Interviewer: The starting design is a nanobody against the restriction alleviation protein Lar, from Eubacteriales.

The target sequence is MKWLRNLESLSECDKVGSCPFCGSNDTGYNATKVNGDMGYVVIWCNECKKFYVISRAKITEKMKNSQDVPKGIF

The nanobody starts as QVQLVESGGGVVQPGRSLRLSCAASGFTSSIVAMGWYRQAPGKQRELVASIFIINGRTNYADSVKGRFTISRDNSKNTMYLQMNSLKPEDTAVYYCATYVNGEDGSERYWGQGTQVTVSS

Predicted structure:
Amino acid sequence: MKWLRNLESLSECDKVGSCPFCGSNDTGYNATKVNGDMGYVVIWCNECKKFYVISRAKITEKMKNSQDVPKGIF
Amino acid sequence: QVQLVESGGGVVQPGRSLRLSCAASGFTSSIVAMGWYRQAPGKQRELVASIFIINGRTNYADSVKGRFTISRDNSKNTMYLQMNSLKPEDTAVYYCATYVNGEDGSERYWGQGTQVTVSS
């Protein structure tokens, strides 16, 4: 999975980092709790519009920069 | 083999309603989002409505808000677009789209399209 380093960086450092497909730094994420500390995460690139959904993820206190998924992503 | 099959298009008078259906089959990965796009002759394909599967959140183009409703039947892997108060400006080919998690990120798949014509 090409998003693996981005997911690791997000969980460790609250940074998505560069898009693995186009190299853009214009990336973002949404982390939403559903039940306790568990929820889902969406990561995306605003330049190439690629995204990935993690439907069962632990949402940590380090995840402070969550934003709504932009309309242009899907 | 992945397939998206649209149905429900037709020719109707202004002010009438149509309901489009999109049946999805052959997907080996979970569908994460679905949507309807439309393309009028000589124009770019534009988003009409979308739904994020995990939470049911919907988005609509401003030109259709309050008139169109996207919905989904989880048991049949089928998406719908209820189109009320149709206007001549809604005339277009309507395409179903799905998004899945792929090895290279999200992958979008298109249906073949269904014609909607709103005319007196």

How does it sit?

Designer: Every structure and binding effect described here is computed, not measured. Numbering is sequential along each chain, with no antibody scheme.

In the binder's CDR1, V32 and A33 meet target F51, V53 and F74. In CDR2, F52, I54 and N55 gather around target Y40. CDR3 runs along target K50 to V53, with binder S106 pairing backbones with target F51, and also reaches target K2, F21 and F74. This design is our first template, meaning the best so far, against which each variant is compared.

Interviewer: What does the substitution G105E do?

Designer: Binder G105 only grazes target W3, F21 and F51. With glutamate, predicted binding is essentially unchanged, so the template stays. E105 forms a salt bridge with target K50, a gain perhaps offset by losing glycine's flexibility.

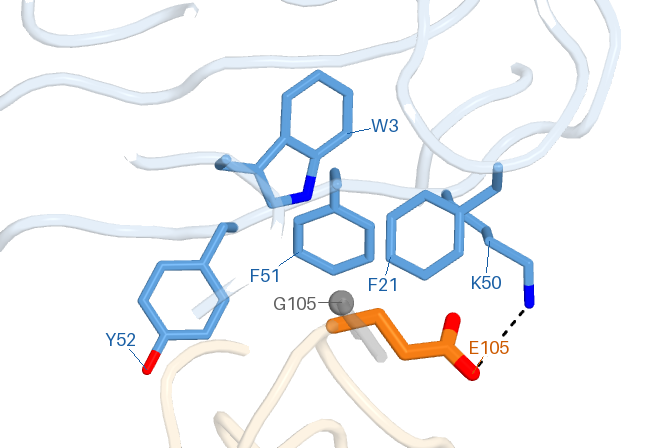
G105E, with the old residue in gray, the new in orange, and target W3, F21, K50, F51 and Y52 in blue. Here and below, any dashes link polar atoms that lie close in one sampled model; some don't hold up in repeat predictions, and the text doesn't count them.

Interviewer: And V32P+Y99I?

Designer: Binder V32 rests on target F51 and V53, and binder Y99 on target F51 and F74. The pair ranks worse, and no reliable pose emerges. Proline may distort CDR1, or isoleucine may cover less of the aromatic surface.

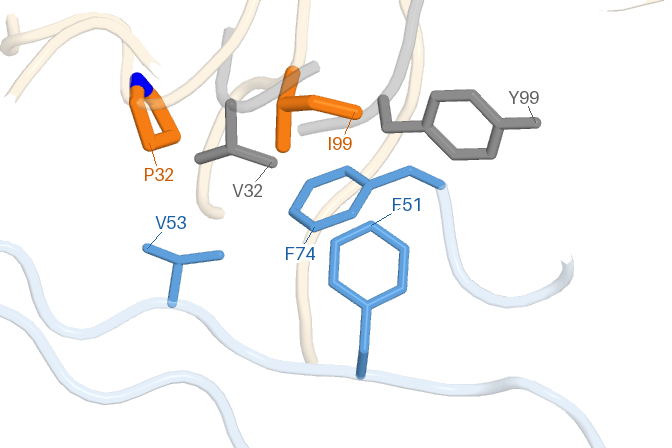
V32P+Y99I beside target F51, V53 and F74.

Interviewer: What about F52K+Y99I?

Designer: Binder F52 lies against target Y40, V42, V53 and F74, while Y99 meets target F51 and F74. Predicted binding is greatly reduced, with no dependable placement. Burying a lysine among hydrophobic residues is a plausible cost, though neither substitution is seen alone.

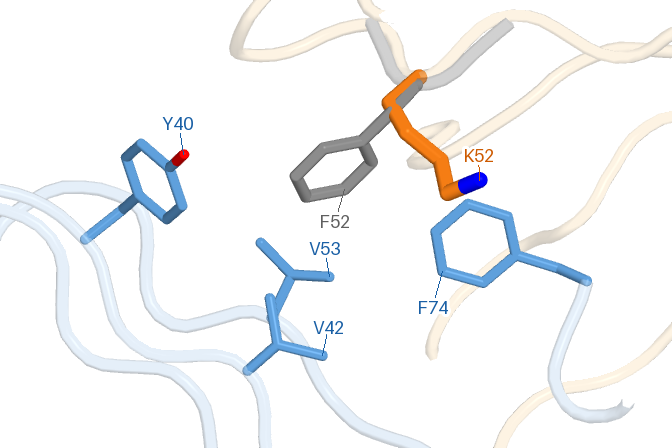
F52K laid onto the earlier design's pose, with target Y40, V42, V53 and F74.

Interviewer: How does D104L fare?

Designer: Binder D104 has a salt bridge to target K2, touches F21 and hydrogen-bonds through its backbone to K50. Leucine is expected to help, and this variant becomes the template. L104 nestles against target K2, P20 and F21, and its backbone bonds to W3. Binder E103 and S106 gain backbone hydrogen bonds to target K2 and K50, respectively. Nonpolar contact here seems worth more than the salt bridge.

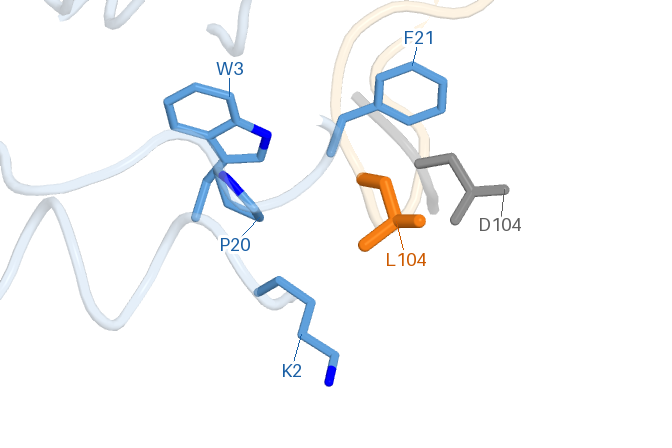
D104L with target K2, W3, P20 and F21.

Interviewer: What happens with L104E?

Designer: This replaces the leucine lying against target K2, P20 and F21, and it underperforms in silico. Of that position's contacts, E104 keeps only target F21, and binder S106 loses its bond to target K50. Both acidic residues trail leucine, which suggests this spot prefers a hydrophobic side chain despite the nearby lysine.

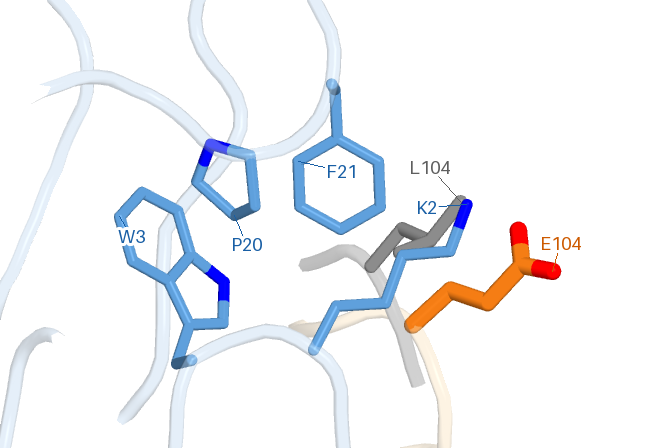
L104E with target K2, W3, P20 and F21.

Interviewer: And G105R?

Designer: In the template, G105 brushes target W3, K50, F51 and Y52. Arginine ranks far worse and yields no trustworthy pose. Glutamate is tolerated in the starting design, so size alone is an unlikely explanation; repulsion from target K50 may contribute.

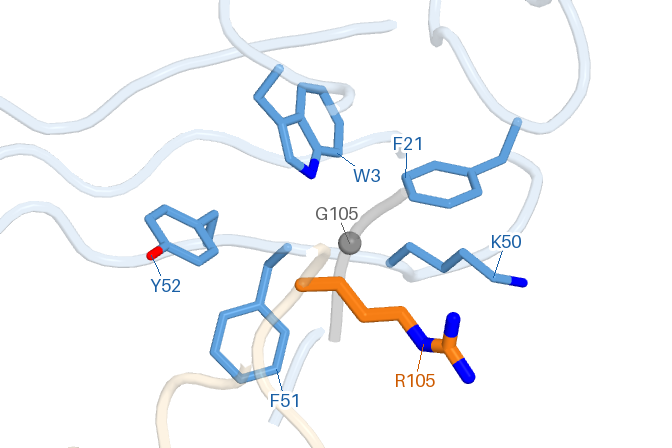
G105R among target W3, F21, K50, F51 and Y52.

Interviewer: What does the round with N101L+G105L show?

Designer: Binder N101 leans on target Y52 and hydrogen-bonds to the backbone of V53, while binder G105 skims the same strand. The pair is expected to hurt badly, and its placement is uncertain. Leucine's side chain cannot make asparagine's hydrogen bond, but crowding at binder position 105 could also matter.

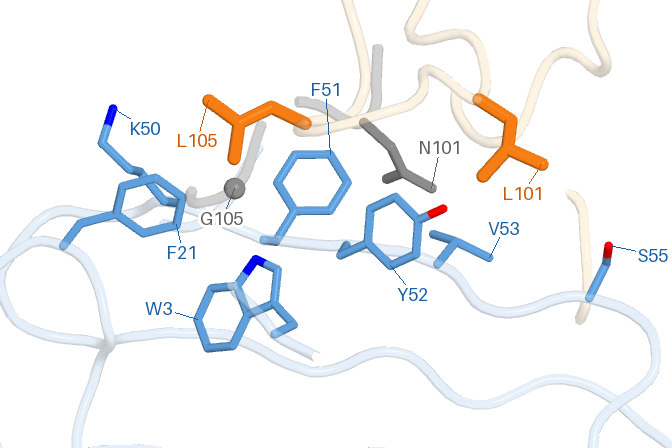
N101L+G105L near target W3, F21, K50, F51, Y52, V53 and S55.

Interviewer: How about S106W?

Designer: Binder S106 touches target F51, bonds to its backbone through both main chain and side chain, and bonds to target K50. With tryptophan, predicted binding is reduced. W106 keeps the main-chain bonds, but its side chain bonds to the backbone of target K49 instead. Binder N55 loses target Y40, and binder Y99 loses target F51, so the large ring may shift the whole fit.

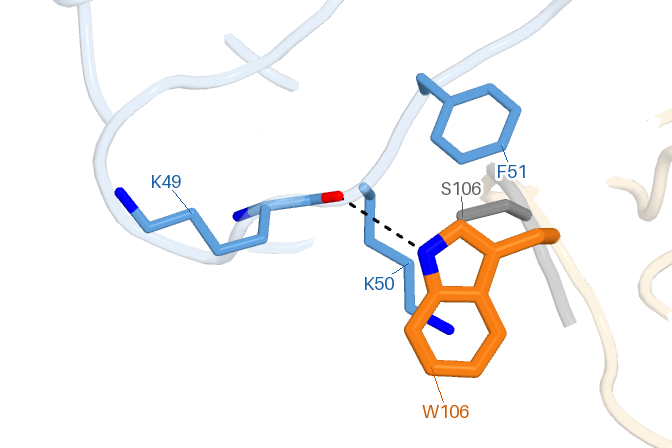
S106W beside target K49, K50 and F51.

Interviewer: And A33F+F52I?

Designer: Binder A33 touches target F74, and binder F52 covers target V42, V53 and F74. This variant underperforms heavily in silico, without a credible pose. Isoleucine may fail to replace the flat ring, or the added phenylalanine may fit poorly; the two cannot be separated.

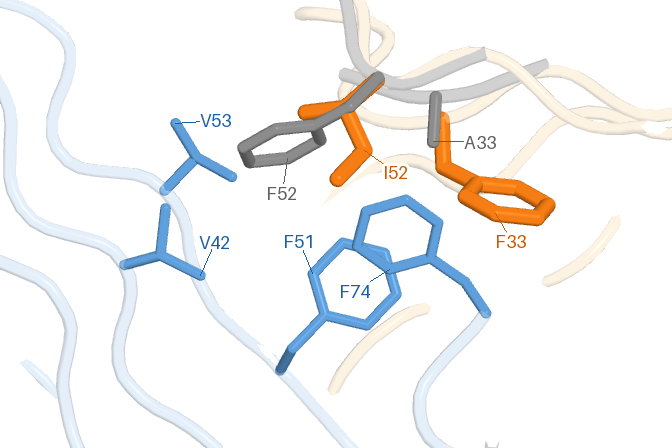
A33F+F52I laid onto the earlier design's pose, with target V42, F51, V53 and F74.

Interviewer: What comes of G105R+S106K?

Designer: Binder G105 sits lightly by target W3 and K50 to Y52, and binder S106 bonds to target K50 and F51. The pair ranks far worse and cannot be placed reliably. Positive charge near target K50 may again be the trouble, but G105R alone does comparable harm, so the lysine's share is unknown.

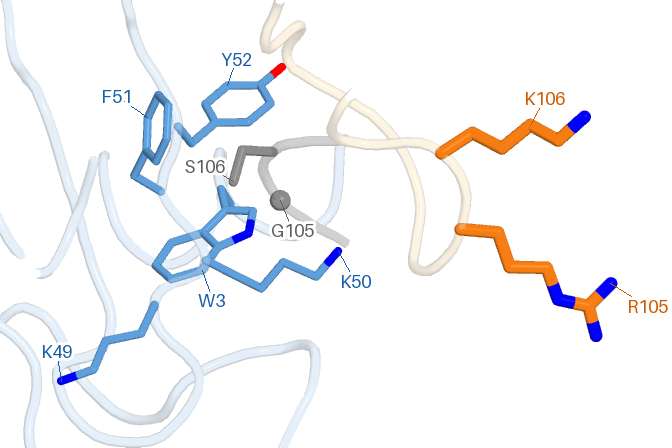
G105R+S106K laid onto the earlier design's pose, with target W3, K49, K50, F51 and Y52.

Interviewer: What about N59Y+G102I?

Designer: Binder N59 has only glancing contact with target K71, as does binder G102 with target Y52. Predicted binding is sharply reduced. Y59 rests on target K71 and bonds to the backbone of V69, I102 still hardly reaches target Y52, and binder E103 loses its backbone bond to target K2. These contacts do not explain so large a drop, though the loop may need glycine's flexibility.

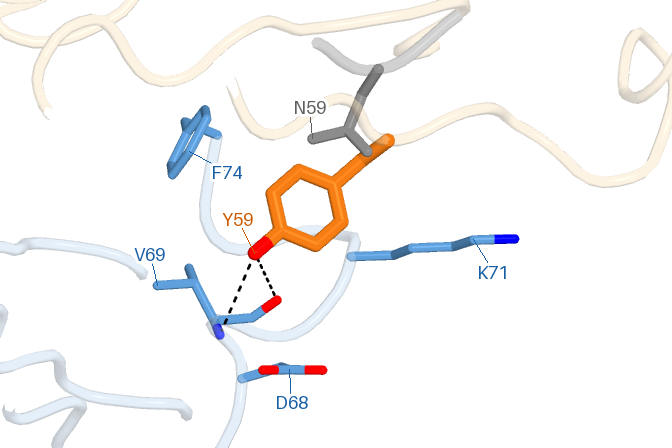
N59Y with target D68, V69, K71 and F74.

Interviewer: And S50V+I54L?

Designer: Binder S50 just reaches target F74, and binder I54 lies on target Y40 and S55. The pair outperforms the template in silico and replaces it. V50 presses against target F74, while L54 keeps both neighbors and adds a backbone hydrogen bond to target Y40. Binder Y37 gains target F74, and binder F52 and N59 gain target V69. In exchange, binder V32 loses target F51, binder A33 loses target F74, and binder N55 loses its bond to target Y40. Better nonpolar cover of F74 may be the benefit, but either substitution could be responsible.

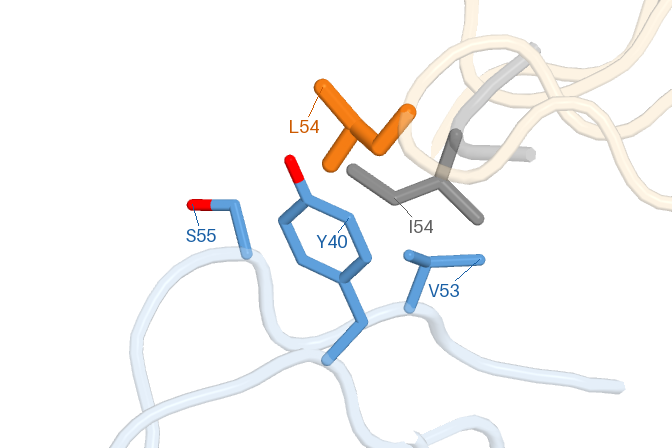
I54L with target Y40, V53 and S55.

Interviewer: What does A33Y+Y99W do?

Designer: Binder A33 now only grazes target F51, while binder Y99 contacts target F51 and F74. Predicted binding is improved, and both substitutions join the template. Y33 and W99 each lie against both phenylalanines. Binder F52 gains target Y40 and gives up target F51, V69 and F74. The larger rings probably fill this aromatic patch more fully, though the credit belongs to the pair.

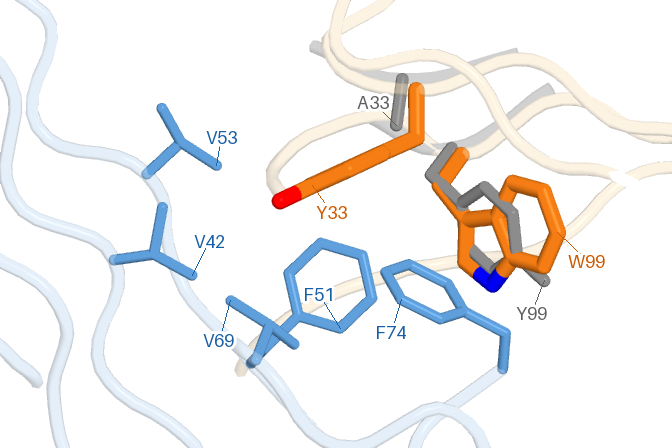
A33Y+Y99W with target V42, F51, V53, V69 and F74.

Interviewer: How does N101Y+R108V fare?

Designer: Binder N101 contacts target Y52 and V53 and bonds to the latter's backbone; binder R108 scarcely meets target F74. The variant ranks far worse, with no convincing pose. Losing the small amide beside the strand is a plausible cause, although R108V may contribute.

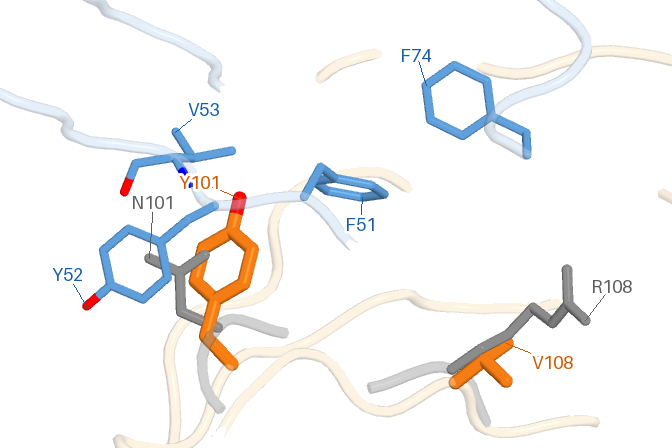
N101Y+R108V laid onto the earlier design's pose, with target F51, Y52, V53 and F74.

Interviewer: And the round with N59D+N101R?

Designer: Binder N59 now rests on target K71, and binder N101 holds target Y52 and V53. These substitutions are expected to hurt greatly, and the pose is unresolved. Aspartate near a lysine looks reasonable, so suspicion falls on the long, charged arginine, but that is only an inference.

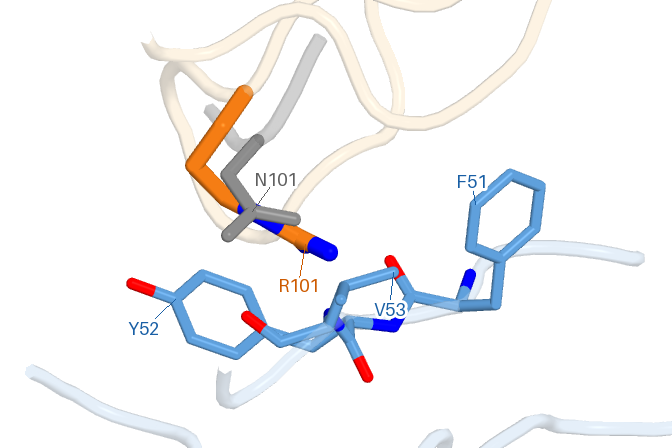
N101R laid onto the earlier design's pose, with target F51, Y52 and V53.

Interviewer: What about W99T+S106P?

Designer: Binder W99 covers target F51 and F74, and binder S106 bonds to target K50 and F51. Predicted binding is much reduced, leaving no reliable contacts to read. Threonine offers far less surface, and proline lacks the backbone NH used in strand pairing, so either could do damage.

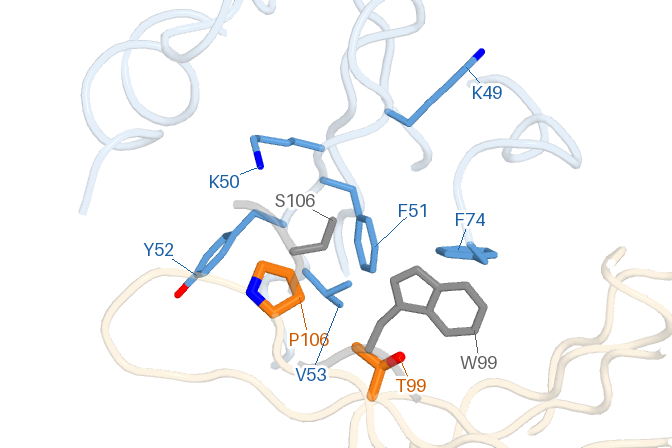
W99T+S106P with target K49, K50, F51, Y52, V53 and F74.

Interviewer: And F52A+W99I?

Designer: Binder F52 sits on target Y40, V42 and V53, and binder W99 on target F51 and F74. The pair underperforms severely in silico, with no settled pose. Removing both rings probably leaves much of the hydrophobic surface uncovered.

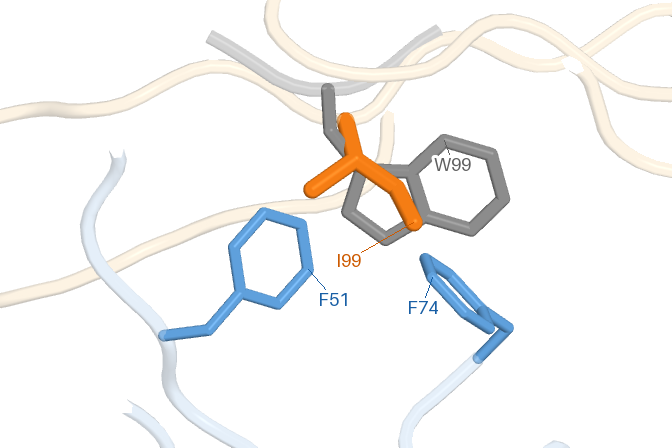
W99I laid onto the earlier design's pose, with target F51 and F74.

Interviewer: Which design comes out best overall?

Designer: The template carrying A33Y+S50V+I54L+Y99W+D104L. It ranks far better than the start, and its interface is predicted with confidence.

Its sequence is QVQLVESGGGVVQPGRSLRLSCAASGFTSSIVYMGWYRQAPGKQRELVAVIFILNGRTNYADSVKGRFTISRDNSKNTMYLQMNSLKPEDTAVYYCATWVNGELGSERYWGQGTQVTVSS

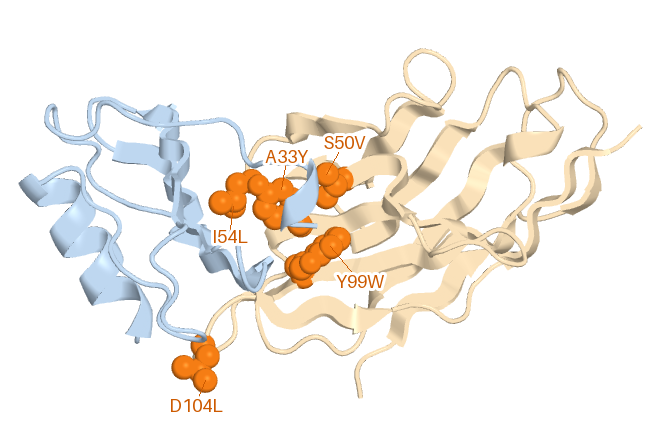
The whole final complex, with the target pale blue, the binder pale orange and the side chains that differ from the start as orange spheres.

Interviewer: What does this target want from a binder?

Designer: The predictions favor broad hydrophobic cover. Target F51 and F74 take the rings of binder Y33 and W99, with the compact binder V50 beside F74. Binder F52 supplies a ring for target Y40, V42 and V53, and binder L54 an aliphatic side chain for target Y40 and S55. These preferences come from paired substitutions. The clearest single gain is at binder position 104, where leucine beats both acids beside target K2 and F21.

Along the target strand from K50 to V53, the predictions favor keeping the small hydrogen-bonding binder residues N101 and S106, with G102 retained and glycine, or possibly glutamate, at 105. They argue against arginine at binder position 105 and tryptophan at 106, and against every pair tried that removes the amide at 101 or the aromatic ring at 52 or 99.